A minibinder against a RelE family toxin from Methanothrix

The surface covered by the binder ran from an exposed strand near the target's N-terminus, across a sheet of mixed greasy and charged side chains, to an aromatic-rich C-terminal helix. The target was a type II toxin-antitoxin system RelE family toxin from Methanothrix sp., possibly one domain of it. The 79-residue binder met it with two helices and a short terminal strand.

Target sequence: MSRRVVIDRKALKYLSDLPEKSQRIIRELCHALAEDPFPGQGSDKELLHLEFRLYRLHVGRSFTVFYQIREEEGQIRILDIVTIEKAHKLYKHFEG

Starting binder: MKRKRSEEEKKEELRELKKFFPKLKKKLEKLIEELKKRGDSESKELKEKIAIVALLLEFMKREIQEIRNGEFNSYIEFQ

Backbone model:
């Protein structure tokens, strides 16, 4: 069953500003979510929050893609693309 | 092209977001408390959890604003 992949506009802008090699890898792995969005025996995908249907996809050692699976709508929603730097900024905000 | 959300669909989505937001905020508070107990240098996994929950809260706030401000869809087809 094939699903539509949609992306948050801010996340798309961030992706488009990355080096071309990183863009290609992230785009390829995100498109693969249309065919297989669920965690399996590999470790690249992980369920983070069941009630919100939040998952993460590891891309190399530098990026994490946060996405939702909306099966009723036939849709995968890419919410954000996060680097280690962005994760540190979010953490600092809450350490306050 | 997705069809336009009805007023009833917007109401239901807003209700669900308002229901989940306080649960996630409480989870964030518990995670931050746990981080304070464990210390900073040995809690990478906990820091990642905190960042994830904070990200979720931010997207929920944004979704609420988009519903209230009209038929604005922040998601587009991924090419």

All structures and outcomes here were predicted computationally, and none was tested by experiment. Each step made replacements in the parent, the best binder up to that point, and was compared with it.

The first step changed aspartate 40 to glutamate, alanine 51 to leucine, tyrosine 75 to phenylalanine and phenylalanine 78 to tyrosine. The predicted interaction was weakened, and no reliable complex emerged. In the parent, the loop residue Asp40 hydrogen-bonded to target Tyr91, while Tyr75 and Phe78 lay along the target's N-terminal strand. A hydroxyl might have suited the largely greasy pocket around Phe78 poorly, but no single replacement could be blamed.

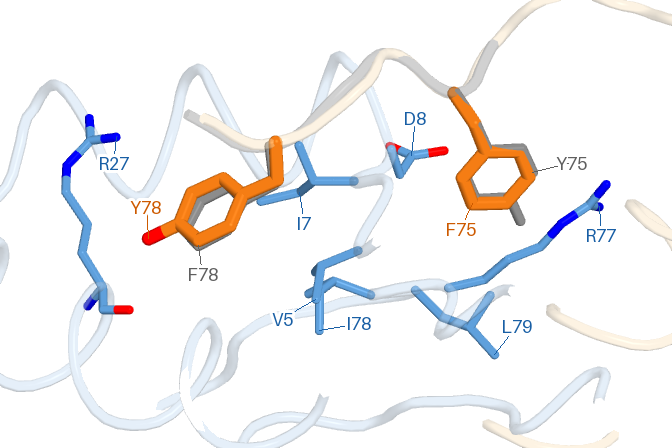
Phenylalanine 78 to tyrosine and tyrosine 75 to phenylalanine near target Val5, Ile7 and Arg77, with old side chains gray, new ones orange and target residues blue. In every panel, a dashed line is a polar contact in that particular model; some don't hold up in repeat predictions, and the text doesn't count them.

Next came glutamate 16 to valine, glutamate 48 to arginine, tyrosine 75 to leucine and isoleucine 76 to valine. Modelled binding moved upward, and this became the parent. On the first helix, Val16 packed against target Glu51 and Phe52, where glutamate had made no lasting contact. The smaller strand residues touched less, although Val76 kept the backbone hydrogen bond to target Ile7, and Arg48 gave up a salt bridge to target Arg56. The binder also shifted, pairing its Glu9 with target Arg70 and Arg77, so the gain could not be apportioned.

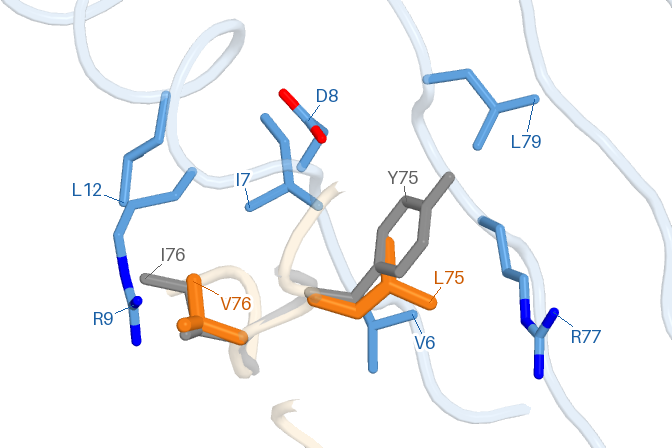
Tyrosine 75 to leucine and isoleucine 76 to valine, near target Val6, Ile7, Asp8 and Arg9.

With leucine 55 to isoleucine alone, predicted binding appeared diminished. From the second helix, leucine had reached target Phe66, Val82, Lys86 and Ala87; isoleucine kept only Phe66 of these and added Leu90. Branching close to the backbone probably filled this hollow less well.

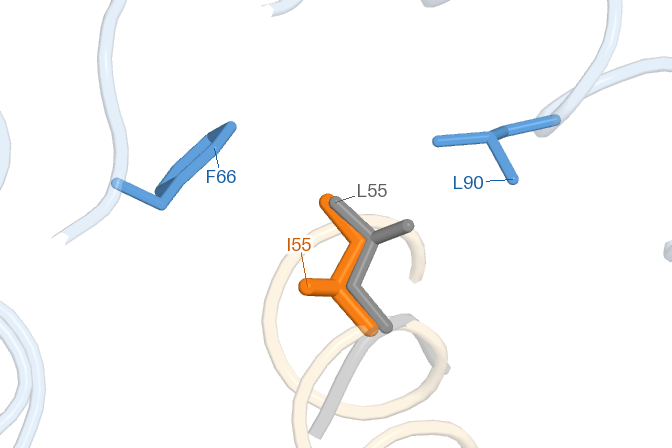
Leucine 55 to isoleucine beside target Phe66 and Leu90, with the old binder laid onto the new pose.

Changing isoleucine 32 to valine, isoleucine 50 to valine, alanine 51 to lysine and alanine 54 to histidine appeared to impair computed binding severely, leaving no trustworthy pose. All these helical positions faced the target's C-terminal helix. Ile50 had packed on target Tyr91, and the alanines had grazed target Ala87 and Leu90, respectively. Long or bulky polar side chains may have crowded that close approach.

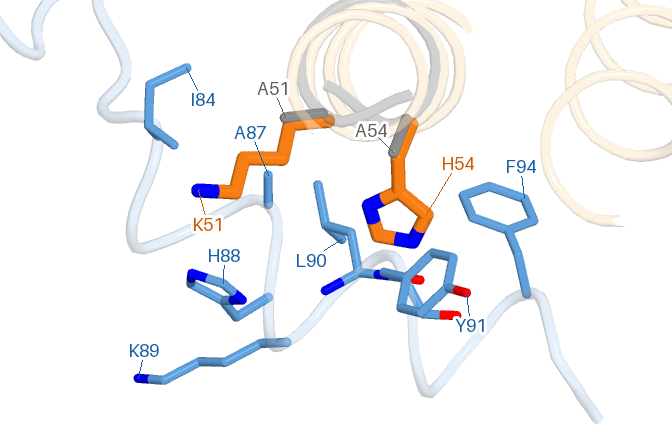
Alanine 51 to lysine and alanine 54 to histidine near target Ala87, Leu90 and Phe94, with the variant laid onto the earlier pose.

For glutamate 9 to arginine, isoleucine 52 to alanine and arginine 62 to glutamate, the predicted verdict was much worse, again without a dependable complex. Glu9 on the first helix had paired with target Arg70 and Arg77, and Arg62 on the second with target Asp80. Both reversals would have turned attraction into repulsion, a plausible cause, while alanine shortened a side chain that had rested on target Arg56.

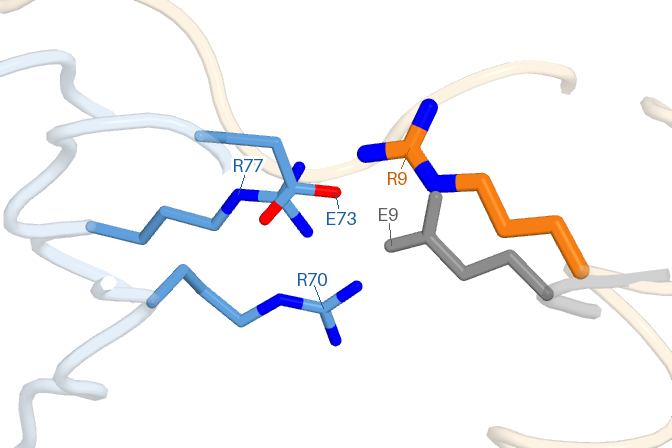
Glutamate 9 to arginine near target Arg70, Glu73 and Arg77, with the variant laid onto the earlier pose.

In the variant with glutamate 9 to aspartate, glutamate 58 to glutamine and leucine 75 to phenylalanine, the modelled interaction was weakened. The shorter Asp9 lost the salt bridges, and Gln58 only brushed target Leu90, on which glutamate had packed. Phe75 added target Ile7 and Leu79 to the strand's contacts, but the binder shifted and its Val16 left target Glu51.

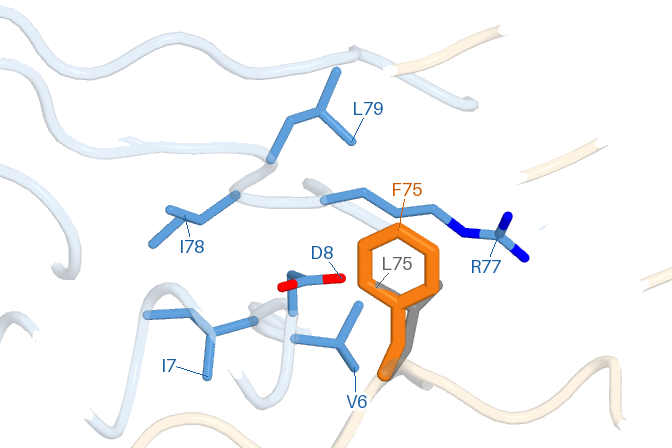
Leucine 75 to phenylalanine among target Val6, Ile7, Asp8, Arg77 and Leu79.

After leucine 28 to lysine, glutamate 66 to threonine and serine 74 to alanine, computed binding moved downward. Lys28 still lay on target Phe94, but Thr66, on the second helix, lost a salt bridge to target Lys10. Just before the strand, Ala74 kept the backbone bond to target Arg9 without serine's packing. The pose moved too, so several losses may have added up.

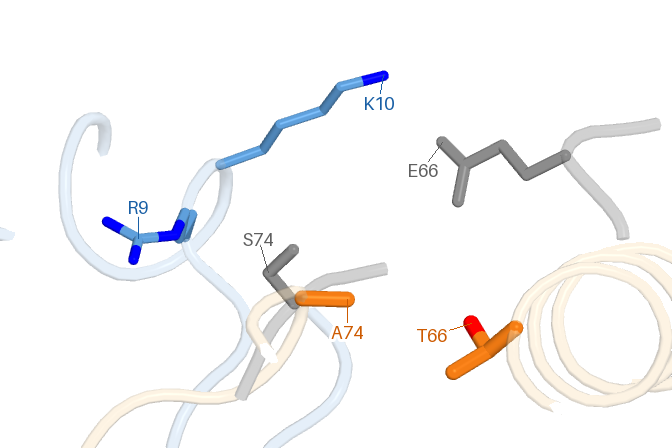
Serine 74 to alanine and glutamate 66 to threonine, near target Arg9 and Lys10.

With leucine 56 to threonine, predicted binding appeared enhanced, and the replacement was carried forward. This second-helix residue exchanged packing on target Leu48 for Leu54. The binder resettled, its Glu13 gaining a salt bridge to target Arg53 as its Glu9 lost those to Arg70 and Arg77. A smaller side chain perhaps seated the helix better, though the contacts gave no clear explanation.

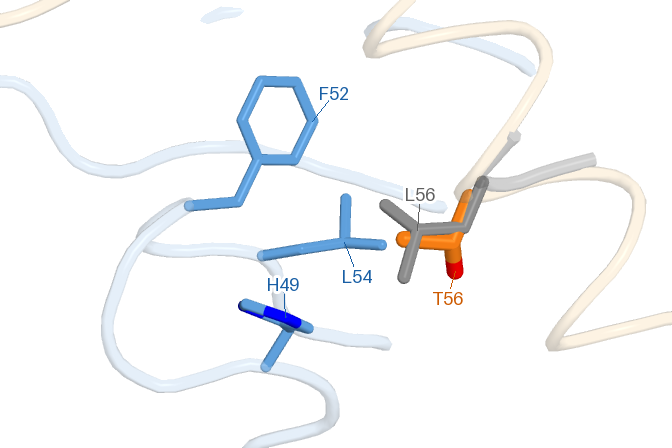
Leucine 56 to threonine near target His49, Phe52 and Leu54, with the old binder laid onto the new pose.

Isoleucine 52 to aspartate appeared to improve modelled binding and gave the next parent. One turn from Thr56, isoleucine had packed on target Leu48 and Phe66; aspartate instead formed a salt bridge with target Arg56. Since nothing else was replaced, this suggested that a charged partner for the arginine was worth more than the greasy contact.

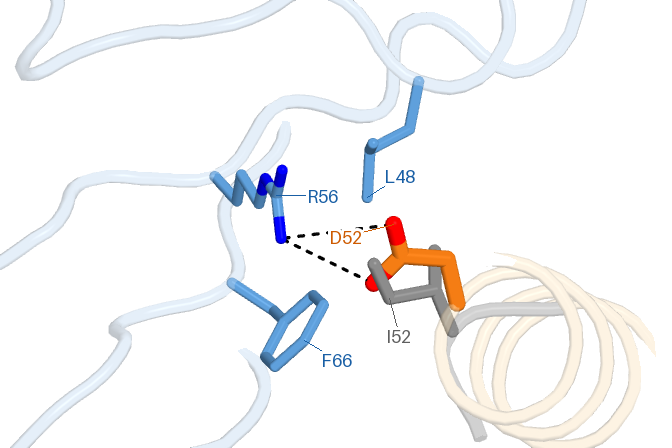
Isoleucine 52 to aspartate beside target Leu48, Arg56 and Phe66.

The predicted verdict on lysine 25 to glutamate was essentially steady, and the parent stayed. Neither side chain made a persistent target contact from this first-helix position, which probably explained why reversing the charge mattered so little.

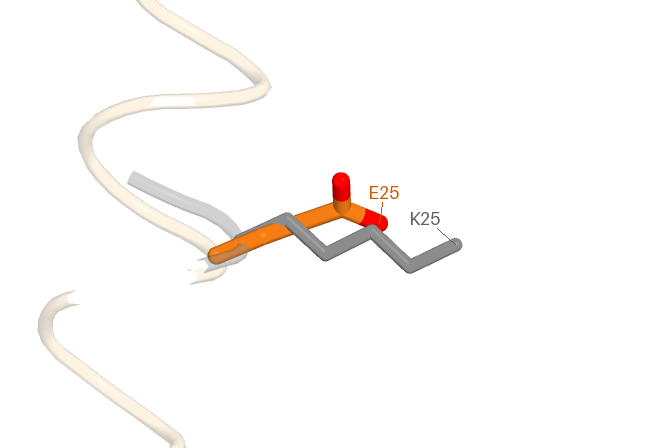
Lysine 25 to glutamate, with no target residue near enough to draw.

In the variant with leucine 35 to lysine, phenylalanine 59 to histidine, valine 76 to methionine and phenylalanine 78 to leucine, the computed interaction was greatly weakened. Phe59, on the second helix, had lain among target Phe52, Leu54, Phe66, Leu79 and Asp80; histidine merely grazed Asp80. Leu78 kept its backbone bond but no longer reached target Leu15, Arg27 or Cys30. The loss of aromatic packing seemed to outweigh both a new salt bridge from Lys35 to target Glu95 and the reach of Met76 to target Leu12.

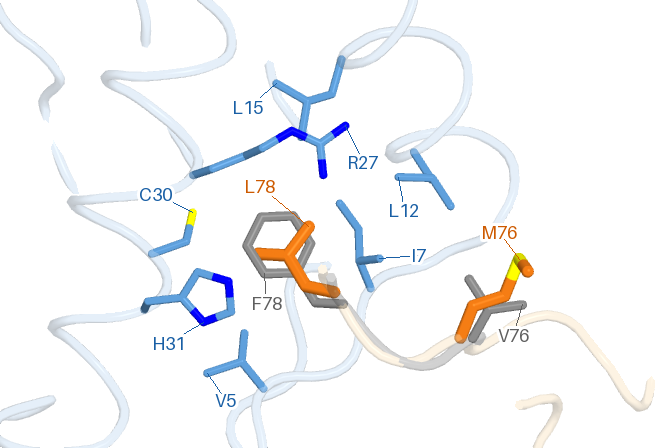
Phenylalanine 78 to leucine and valine 76 to methionine, near target Val5, Leu12, Leu15 and Cys30.

After leucine 17 to isoleucine, leucine 35 to glutamate, arginine 62 to methionine and glutamate 63 to methionine, predicted binding moved sharply downward. Ile17 still touched target Phe52, and position 35 remained out of contact. The clearer losses lay on the second helix, where the methionines could not reproduce the hydrogen bond from Arg62 to the backbone of target Leu79 or the salt bridge from Glu63 to target Arg70. The pose also shifted.

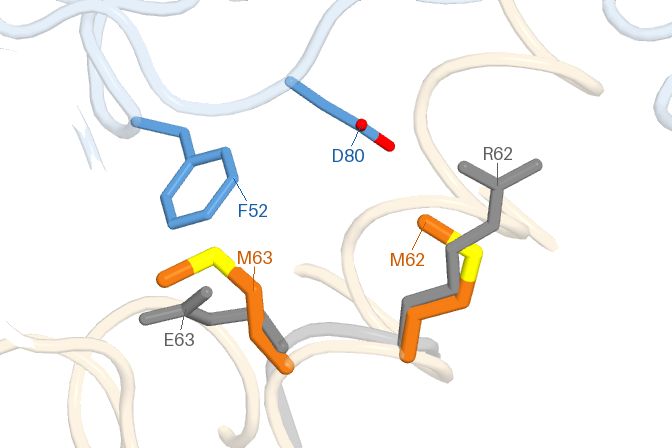
Glutamate 63 and arginine 62 to methionine near target Phe52 and Asp80, with the old binder laid onto the new pose.

With lysine 2 to glutamate, methionine 60 to phenylalanine and leucine 75 to phenylalanine, modelled binding appeared diminished. Near the N-terminus, Lys2 had hardly touched the target. On the second helix, Phe60 traded methionine's packing on target His49 and Phe52 for Leu54, and the binder moved. Phe75 again reached target Leu79, and again the broader contact came without a net gain.

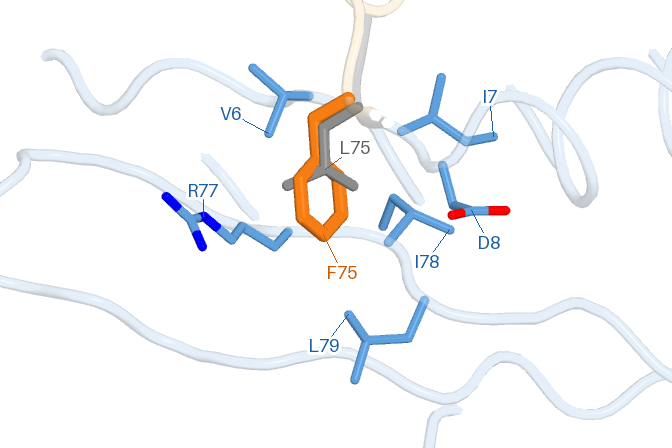
Leucine 75 to phenylalanine beside target Val6, Asp8, Arg77 and Leu79.

Glutamate 63 to glutamine appeared to impair predicted binding. The amide lost the salt bridge to target Arg70 and only skimmed target Phe52. With the two side chains so alike in size, the charge seemed to matter in this parent.

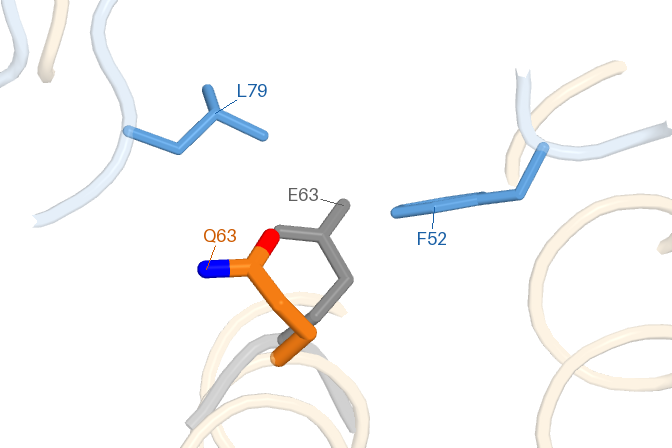
Glutamate 63 to glutamine near target Phe52 and Leu79, with the old binder laid onto the new pose.

For leucine 35 to valine, arginine 48 to methionine and phenylalanine 59 to tyrosine, the computed verdict was about even, and none was kept. Val35 met target Tyr91, and Met48 dropped a like-charge contact with target Arg56. Tyr59 retained phenylalanine's packing and added a hydrogen bond to target Asp80, suggesting that this site accepted either large ring.

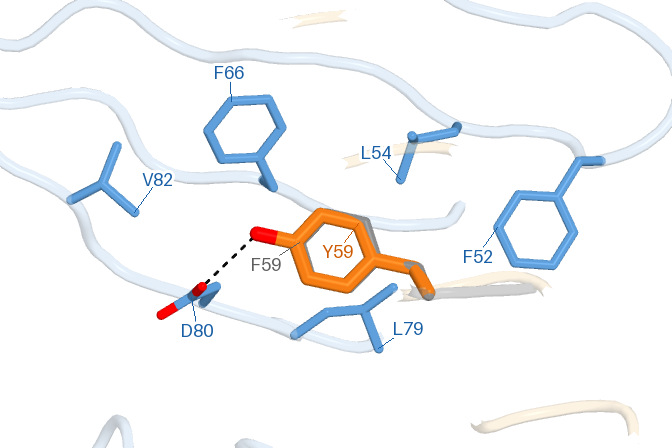
Phenylalanine 59 to tyrosine among target Phe52, Leu54, Phe66, Leu79 and Asp80.

In the phenylalanine 20 to tyrosine variant, the predicted interaction was preserved, and the parent stood. The first-helix ring still packed on target His49 and Glu51, and its hydroxyl now bonded to Glu51. That bond may simply have replaced one to water.

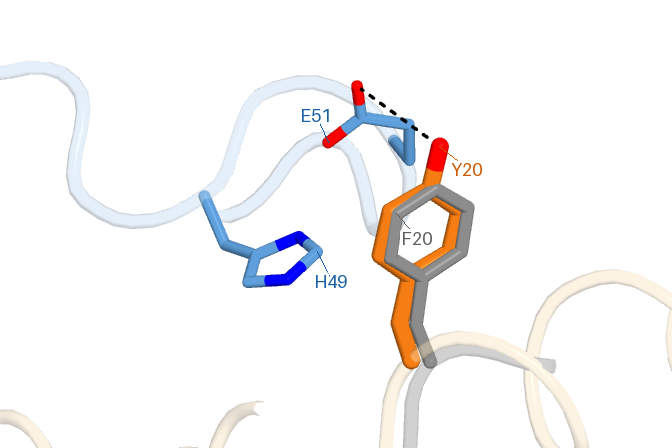
Phenylalanine 20 to tyrosine beside target His49 and Glu51.

After glutamate 13 to serine, aspartate 52 to asparagine and leucine 55 to tryptophan, modelled binding moved upward, and the replacements were kept. Trp55 extended leucine's packing on target Phe66 and Leu90 to Val82, Lys86 and Ala87, and hydrogen-bonded to the Ala87 backbone. Asn52 exchanged the bridge to target Arg56 for a hydrogen bond to target Glu46 and packing on Leu48. Ser13 shed a bridge to target Arg70, along with likely repulsion from target Glu72 and Glu73, and Glu63 lost its bridge to Arg70 as well. The filled hollow was an attractive explanation, but tryptophan was never tried alone.

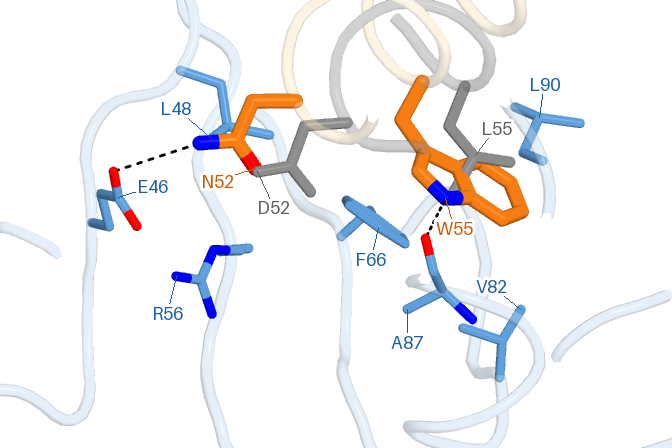
Leucine 55 to tryptophan and aspartate 52 to asparagine, near target Glu46, Arg56, Phe66 and Ala87.

This was the best design overall, with a confidently modelled interface and far better predicted binding than the start. It carried Ser13, Val16, Arg48, Asn52, Trp55, Thr56, Leu75 and Val76.

Final binder: MKRKRSEEEKKESLRVLKKFFPKLKKKLEKLIEELKKRGDSESKELKRKIANVAWTLEFMKREIQEIRNGEFNSLVEFQ

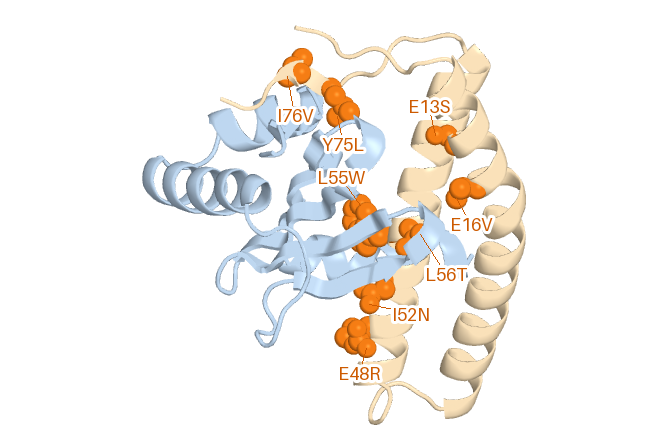
The final complex, with the target pale blue, the binder pale orange and side chains that differ from the start as orange spheres.

Taken together, the predictions favored a binder strand paired by its backbone with target Val5, Ile7 and Arg9, with modest aliphatic side chains at binder positions 75 and 76 and phenylalanine at 78. On the second helix they favored a large aromatic at 59 over the target's sheet, tryptophan at 55 between target Phe66 and Leu90, threonine at 56, and aspartate or asparagine at 52 near target Arg56 and Glu46. Around this core, the preferred designs kept Glu9 near the target's arginines, Arg62 near target Asp80, and Glu63 beside target Phe52.

The changes to avoid on single-replacement evidence were isoleucine at 55 and glutamine at 63. Less certainly, because they came in groups, the predictions disfavored reversing the charges at 9 and 62, shrinking the rings at 59 and 78, putting phenylalanine at 75, and adding bulk at 51 and 54 against the target's C-terminal helix.